A protein surface that mixes exposed aromatic rings with acidic and basic side chains poses a problem of balance: a binder must cover the nonpolar parts without leaving charged groups stranded away from water. Here such a surface, on a glutaredoxin domain-containing protein, was the target of an antibody Fv. All structures and outcomes described were computed, and none was confirmed by experiment.

Target sequence: MTLRMYGTAWCGDCHRAKAWLDGENISYEFLDIESDDALRDRAVALNDGFQRVPVLEFDDGSVLVEPTNEQLATKLAP

Starting Fv: VH: EVQLVQSGAEVKKPGSSVKVSCKASGGTITDDVISWVRQAPGQGLEWMGGILPYAGIANYAQKFQGRVTITADESTSTAYMELSSLRSEDTAVYYCARLGVSISDGDEITESWGQGTLVTVSS VL: NFMLTQPHSVSESPGKTVTISCTRSSGNTGQYDTYWYQQRPGSAPTTVIYRNSNRPSGVPDRFSGSIDSSSNSASLTISGLKTEDEADYYCQSAEINGSNIVFGGGTKLTVL

This is the structural model for those sequences.
């Protein structure tokens, strides 16, 4: 299972989400949308045209935008 | 609540530098961008730049690139803004602020502004 | 790099409704969030609208925000005007995640 996080280096909420995922030993791929217009376009498409980060894309096709740690825990509950 | 408390007013001569501090009380500045915004007398708000302390990354408005330096000290929960080569038109109130919406609690806003620091540049 | 343009001043009587516009010079308002700040004399600004249309806790529901992609603008609407609403109002937007933050020039609201 590959969890994809679309974000930027200058993003406090991205850091918080990474820290939570790392603390829970959950693997993810961080995709810097400032480095690649295709990644930015994908993140925007996943969030109804808004440029907000982080955007988390799960293997089942579901998406969380700017999730809280509680929302992450709920989504990833066993 | 995190409150942002700034250093006191300063009077400066043209050509000198000023360094304003912004200390977070009741929390930390690690996870949020701390911005600096100035307001000249009778004028609007002007974003100068900001820093994301955990990443050590600062961004600056083009107008201030080369004259402004924004830093943070996580151990003291304090951000700093230094403006060099001061001119009379730099006379303003300088605010630190957490602008926009923090998503640490979903859509709940955690915005705050410091009380402002008057910097007067006069010969 | 973009600009946000606001009217310099607006005025209206107590109990009436005022709308303050904020026009973005480039980019698409539908993709970038707009925030609104109220500033009373001698005070730091405070947020009255975030992410286009949301109110922080404690802001009266007579404050509302909207966007209009066809005119590339955002609007702050204040209904049921009170004398305490007399203030300067600023819109603010940014490029993604707050890099390159821009404020509008501000609008002075007078309640007569």
């Amino acid at each position: 299972m590959t969890l994809r996080m679309y974000g930027t280096a200058w993003c406090g909420d991205c850091h918080r989400a990474k820290a939570w995922l790392d603390g829970e030993n959950i693997s993810y791929e961080f995709l810097d949308i400032e480095s690649d217009d295709a990644l930015r376009d994908r993140a925007v498409a996943l969030n109804d045209g808004f440029q907000r980060v982080p955007v988390l894309e799960f293997d089942d096709g579901s998406v969380l935008v700017e999730p809280t740690n509680e929302q992450l825990a709920t989504k990833l509950a066993p | 609540e995190v409150q942002l408390v700034q250093s006191g007013a300063e009077v400066k001569k043209p050509g000198s530098s000023v360094k304003v501090s912004c200390k977070a009380s009741g929390g930390t500045i690690t996870d949020d961008v701390i911005s600096w915004v100035r307001q000249a007398p009778g004028q609007g708000l002007e974003w100068m730049g900001g820093i994301l302390p955990y990443a050590g990354i600062a961004n600056y408005a083009q107008k201030f690139q080369g004259r402004v330096t924004i830093t943070a000290d996580e151990s003291t929960s304090t951000a700093y803004m230094e403006l060099s080569s001061l001119r009379s038109e730099d006379t303003a109130v300088y605010y630190c602020a957490r602008l926009g919406v923090s998503i640490s609690d979903g859509d709940e806003i955690t915005e705050s502004w410091g009380q402002g620091t008057l910097v007067t540049v006069s010969s | 790099n973009f600009m946000l343009t606001q009217p310099h001043s607006v005025s209206e009587s107590p109990g009436k409704t005022v709308t303050i516009s904020c026009t973005r010079s480039s980019g698409n308002t539908g993709q970038y969030d707009t925030y609104w700040y109220q500033q009373r004399p001698g005070s730091a600004p405070t947020t009255v609208i975030y992410r286009n249309s949301n109110r922080p806790s404690g802001v009266p529901d007579r404050f509302s925000g909207s966007i209009d992609s066809s005119s590339n603008s955002a609007s702050l609407t204040i209904s049921g005007l009170k004398t305490e609403d007399e203030a300067d109002y600023y819109c603010q937007s940014a490029e993604i995640n707050g890099s390159n933050i821009v404020f509008g020039g501000g609008t002075k609201l007078t309640v007569l």

Numbering runs sequentially along each chain and does not follow an antibody scheme. Binder residues are marked VH or VL, and unmarked residues belong to the target.

In the starting model, VH Val33, VH Leu52, VH Ile57, VH Asn59 and VL Ser99 gathered around target Trp10, while VH Tyr54 lay against His15. VL Gln31 and VL Tyr32 hydrogen-bonded to Gln51, and salt bridges joined VL Asp33 to Arg52 and VL Arg51 to Glu66. This design served as the first lead.

## Variant 1: VH A58M and VL S99V

The pair VH A58M and VL S99V was predicted to be tolerated, leaving the current lead unchanged. VH position 58, in CDR-H2, only grazed Trp10 as either alanine or methionine. In CDR-L3, valine rested against Trp10 as serine had. Neighbouring VL Gly98 gained a backbone hydrogen bond to that tryptophan, without evident benefit.

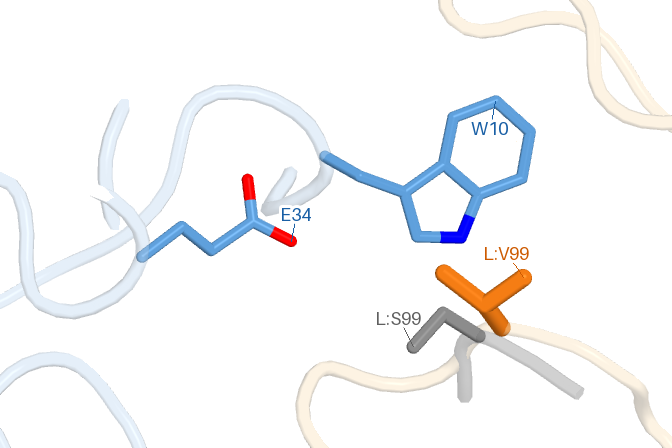
VL S99V is shown near target Trp10 and Glu34, with the old side chain in gray, the new one in orange and target residues in blue. Only one of the repeated predictions is pictured each time, with dashes for its possible hydrogen bonds; some don't hold up in repeat predictions, and the text doesn't count them.

## Variant 2: VL Q31R

VL Q31R performed on a par with the current lead in silico and was not kept. This CDR-L1 residue bonded to Gln51 from backbone to backbone, an interaction that survived the change of side chain. The longer arginine also reached Val44 and Gly49, but those contacts apparently added little.

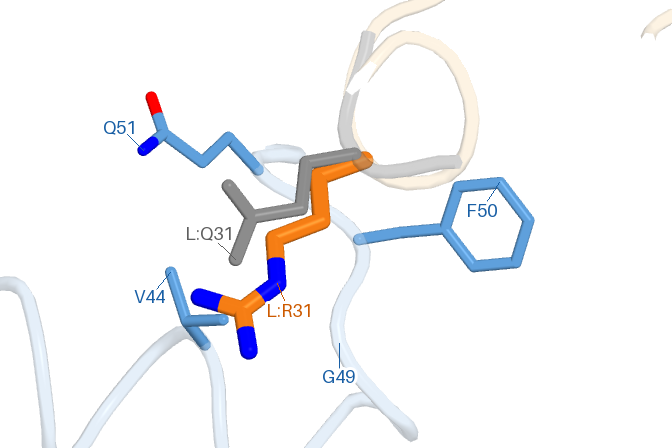
VL Q31R is shown with target Val44, Gly49, Phe50 and Gln51.

## Variant 3: VH S102K

With VH S102K, the design outperformed the current lead in silico and replaced it. The short serine in CDR-H3 had scarcely reached Asp13, whereas lysine formed a salt bridge with it. The gain probably came from extending a positive charge into an acidic part of the target surface.

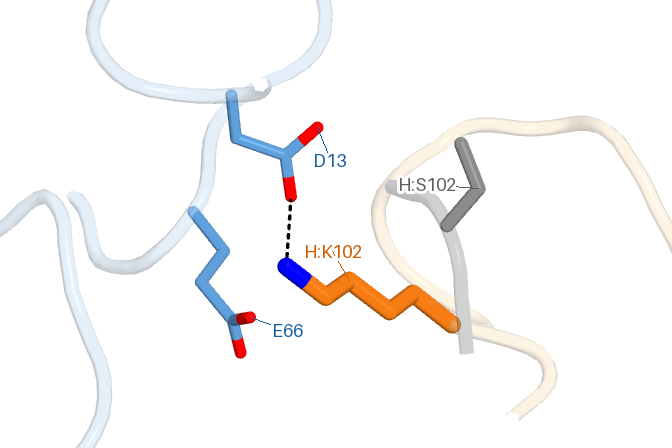
VH S102K is shown with target Asp13 and Glu66.

## Variant 4: VH G50V and VH D105Y

Combining VH G50V with VH D105Y made no appreciable predicted difference, and neither was carried forward. In CDR-H2, valine pressed against Trp10, which glycine had only brushed. In CDR-H3, the aspartate's faint contact with Thr68 gave way to a tyrosine with no consistent partner. Meanwhile VH Val33 lost its packing against Trp10, and VH Leu52 against Cys11 and Gly12, so new contact may simply have displaced old.

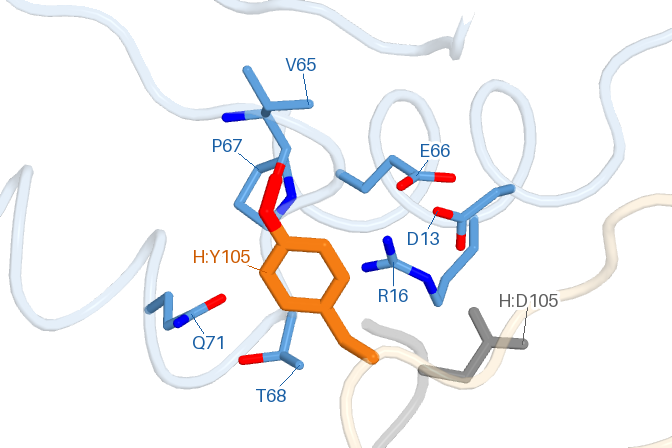
VH D105Y is shown with target residues including Asp13, Arg16, Glu66 and Thr68.

## Variant 5: VH D31Y and VL S99K

VH D31Y together with VL S99K was predicted to be strongly advantageous, and this variant became the current lead. The CDR-H1 aspartate had made only glancing contact with Gly12 and His15, but tyrosine lay against both, and against Arg16. At VL position 99, a serine that by then hardly met Trp10 became a lysine that packed against Glu34 and formed a salt bridge with it. VH Leu52 lost its contact with Cys11.

A broad ring plausibly suited the helix surface at Gly12, where no side chain obstructs approach, and lysine complemented the glutamate's charge. Because the mutations arrived together, their shares of the gain could not be separated.

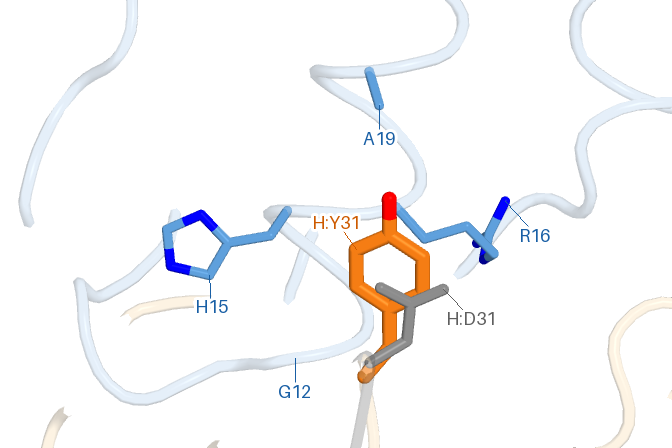
VH D31Y is shown with target Gly12, His15, Arg16 and Ala19.

## Variant 6: VH I57L

The mutation VH I57L was predicted to be neutral, so isoleucine stayed. Both isomers covered Ala9 and Trp10, suggesting that either aliphatic shape could serve. The leucine variant also regained a backbone hydrogen bond to Trp10 seen in the starting model, to no clear advantage.

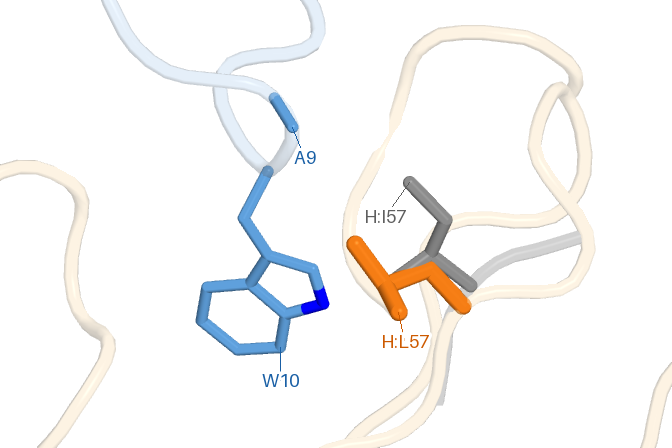
VH I57L is shown with target Ala9 and Trp10.

## Variant 7: VH Y31T and VH N59F

The variant carrying VH Y31T and VH N59F underperformed in silico and was set aside. Threonine kept only a trace of contact with Gly12, where tyrosine had spanned Gly12, His15 and Arg16. At VH position 59, phenylalanine met Trp10 as asparagine had. Lost coverage of the helix was the more apparent explanation, although a cost from the phenylalanine could not be excluded.

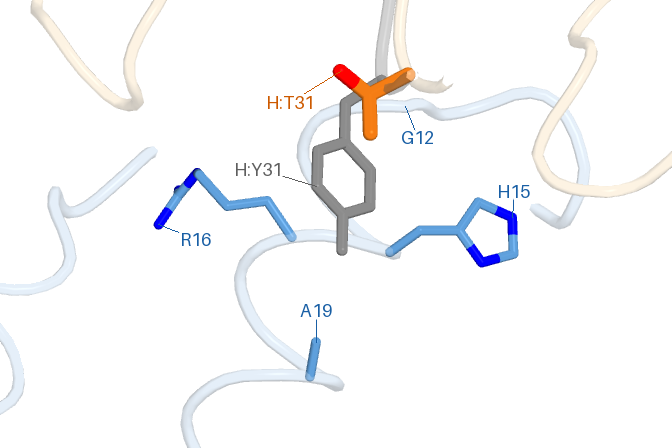
VH Y31T is shown with target Gly12, His15, Arg16 and Ala19.

## Variant 8: VH L52N

VH L52N was predicted to be damaging, and the current lead stood. Leucine had fitted against Trp10 and Gly12, and asparagine exchanged that packing for a hydrogen bond to the Trp10 backbone. VH Tyr31 also slipped away from Gly12, while VH Ala55 gained contact with His15. A polar amide must shed water to enter an interface, and its new bond probably did not repay the loss of a well-fitted nonpolar surface.

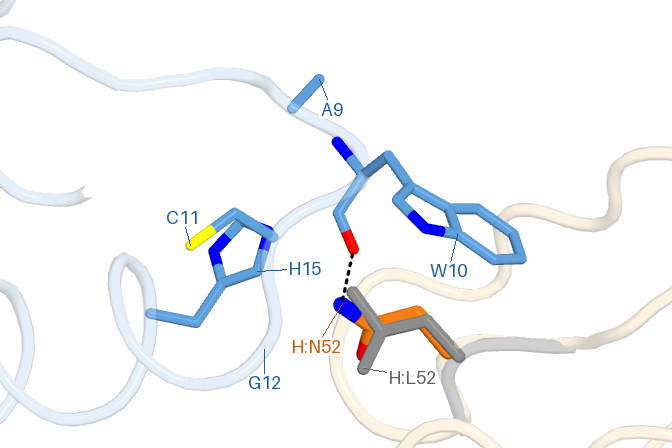
VH L52N is shown with target Ala9, Trp10, Cys11, Gly12 and His15.

## Variant 9: VH Y54V

Introducing VH Y54V was predicted to be advantageous, and the mutation joined the current lead. Valine preserved the contact that tyrosine had made with His15, and adjacent VH Ala55 now touched the histidine too. The smaller side chain may have let this stretch of CDR-H2 settle more closely against the helix.

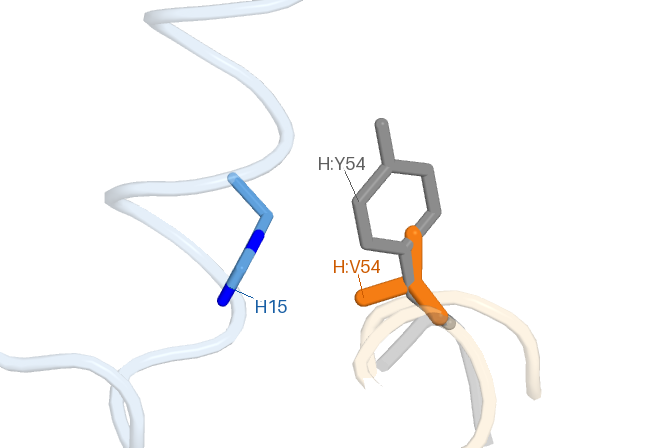
VH Y54V is shown with target His15.

## Variant 10: VH L52M

VH L52M underperformed the current lead in silico and was dropped. Methionine retained leucine's contacts with Trp10, Cys11 and Gly12 and extended to His15, while VH Ser104 gained a backbone hydrogen bond to Thr68. The contacts therefore did not explain the decline. Possibly the flexible, unbranched chain fitted less snugly than leucine.

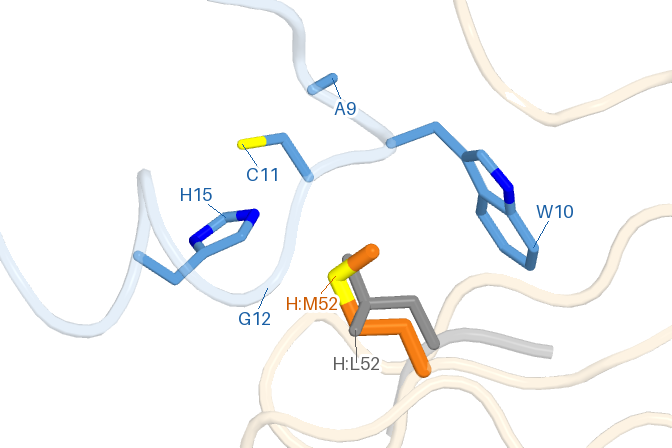
VH L52M is shown with target Ala9, Trp10, Cys11, Gly12 and His15.

## Variant 11: VH L52Q and VL N52F

Together, VH L52Q and VL N52F were predicted to be damaging, and both were discarded. Glutamine stayed against Trp10 but gave up leucine's contacts with Cys11 and Gly12. In CDR-L2, phenylalanine remained as marginal to Phe50 and Arg52 as asparagine had been. VL Gln31 gained packing against Gly49 and a hydrogen bond to its backbone. The reduced VH packing was the likelier cause, though this pair did not isolate it.

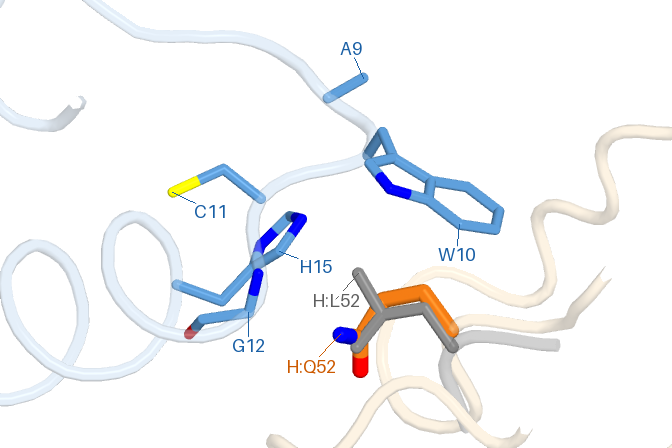
VH L52Q is shown with target Ala9, Trp10, Cys11, Gly12 and His15.

## Variant 12: VL Q31R

Applied to the updated lead, VL Q31R was again predicted to be tolerated and was not adopted. The backbone bond to Gln51 persisted, and arginine lay against Val44 and Gln51. It also approached target Arg40, where repulsion between like charges may have offset the added packing.

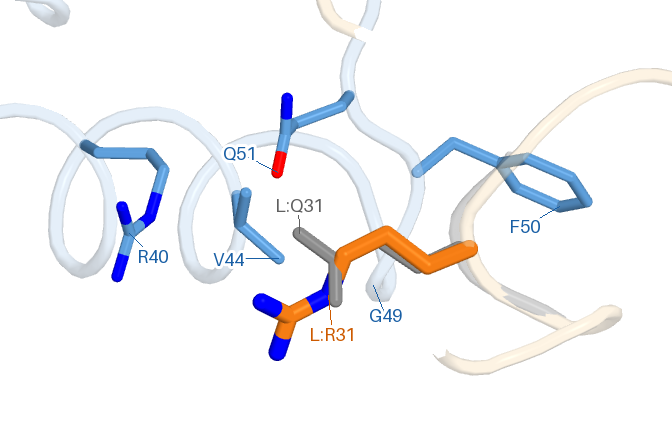
VL Q31R is shown with target Arg40, Val44, Gly49, Phe50 and Gln51.

## Variant 13: VL I96L

VL I96L left predicted performance essentially unchanged, and the current lead was retained. Isoleucine in CDR-L3 had only skimmed Thr8, Trp10, Glu34 and Gln51, whereas leucine sat against Thr8, Ile33 and Glu34. The contacts gave no clear reason why this closer packing brought no gain.

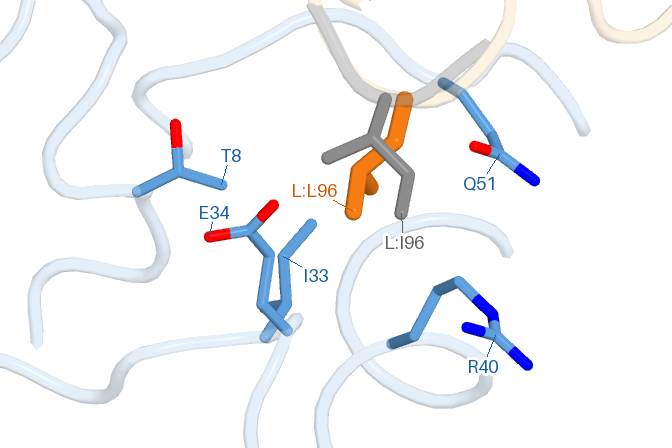
VL I96L is shown with target Thr8, Ile33, Glu34, Arg40 and Gln51.

## Variant 14: VH G50Q and VH L52Y

The combination of VH G50Q and VH L52Y underperformed by a wide margin in silico and was rejected. Glutamine found no lasting target contact where glycine had lightly touched Trp10. Tyrosine kept leucine's contacts with Trp10 and Cys11 but not Gly12, and VH Val33 lost its hold on Trp10. Two enlarged side chains may have crowded the space around the tryptophan, but neither could be blamed individually.

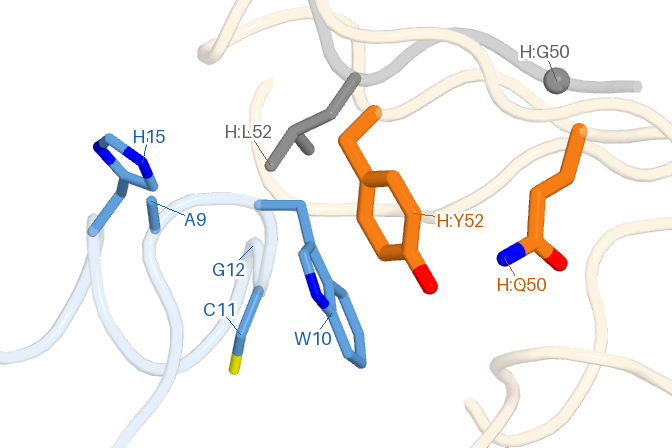
VH L52Y and VH G50Q are shown with target Ala9, Trp10, Cys11, Gly12 and His15.

## Variant 15: VL G30L

VL G30L was predicted to be tolerated but did not displace the current lead. Glycine in CDR-L1 had been at the fringe of Gly49 and Phe50, and leucine leaned against Phe50. There appeared to be room for a side chain here, with little reward for filling it.

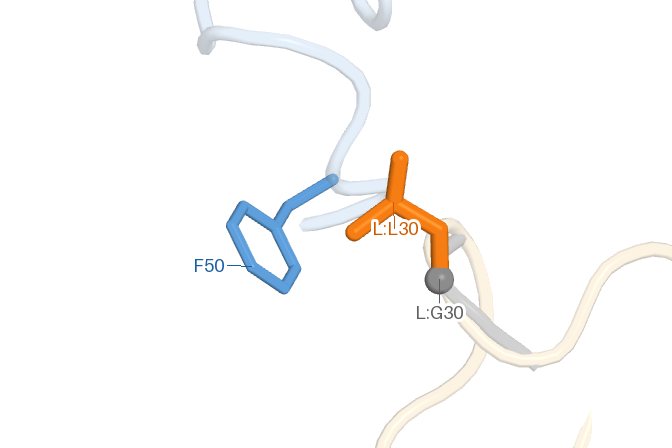
VL G30L is shown with target Phe50.

## Variant 16: VH L52V

The mutation VH L52V was predicted to be damaging, so leucine remained. Valine still met Trp10 but no longer reached Cys11 or Gly12. Since valine is also branched and nonpolar, the result suggested that leucine's extra length mattered along with its hydrophobicity.

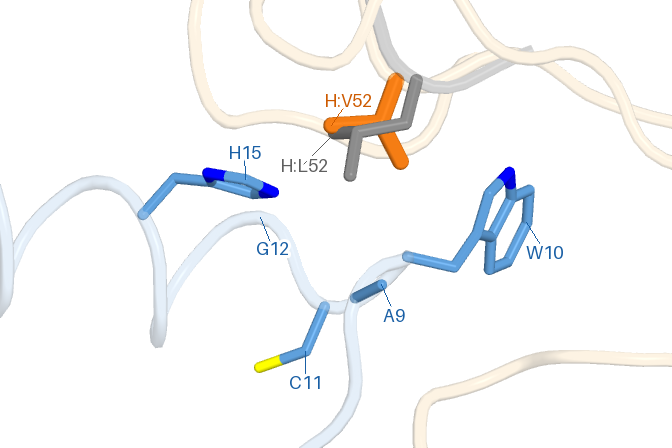
VH L52V is shown with target Ala9, Trp10, Cys11, Gly12 and His15.

## The resulting design and the target's preferences

The best design was variant 9, which carried VH D31Y, VH Y54V, VH S102K and VL S99K. It far outperformed the starting Fv in silico, and its interface was predicted with confidence.

Final Fv: VH: EVQLVQSGAEVKKPGSSVKVSCKASGGTITYDVISWVRQAPGQGLEWMGGILPVAGIANYAQKFQGRVTITADESTSTAYMELSSLRSEDTAVYYCARLGVKISDGDEITESWGQGTLVTVSS VL: NFMLTQPHSVSESPGKTVTISCTRSSGNTGQYDTYWYQQRPGSAPTTVIYRNSNRPSGVPDRFSGSIDSSSNSASLTISGLKTEDEADYYCQSAEINGKNIVFGGGTKLTVL

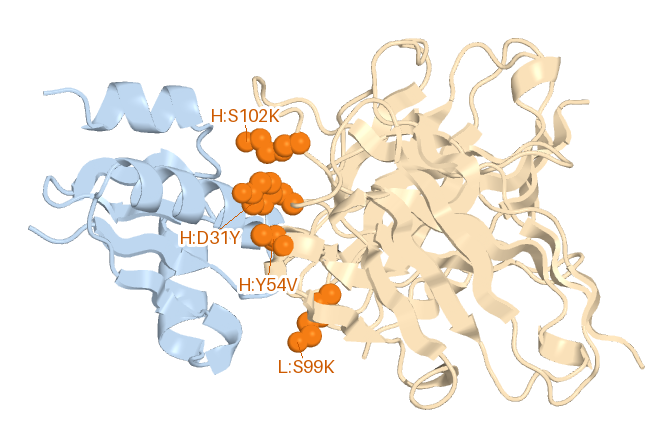
The whole final complex is shown with the target in pale blue, the binder in pale orange and the side chains that differ from the start as orange spheres.

The predictions favored a largely nonpolar cradle for target Trp10, built from VH Val33, VH Leu52, VH Ile57 and VH Asn59. Leucine at VH position 52, which also covered Cys11 and Gly12, outperformed asparagine, methionine and valine, whereas VH position 57 accepted either leucine or isoleucine. Along the adjoining helix, the favored design placed an aromatic ring at VH position 31, across Gly12, His15 and Arg16, and a compact nonpolar side chain at VH position 54, beside His15.

Around this core, the predictions favored complementary charges. VL Lys99 paired with Glu34, although its benefit was seen only jointly with VH Tyr31. VH Lys102 first paired with Asp13 but lay against Glu66 in the final model, suggesting a preference for positive charge in that acidic region more than for one fixed partner. The salt bridges from VL Asp33 to Arg52 and VL Arg51 to Glu66 persisted but were never tested by mutation, and VL Gln31 kept its backbone bond to Gln51.

Extra packing from VL positions 30, 31 and 96 brought no predicted gain. The changes to avoid, by these predictions, were replacing VH Leu52, enlarging VH positions 50 and 52 together, and removing the ring at VH position 31 while adding one at VH position 59.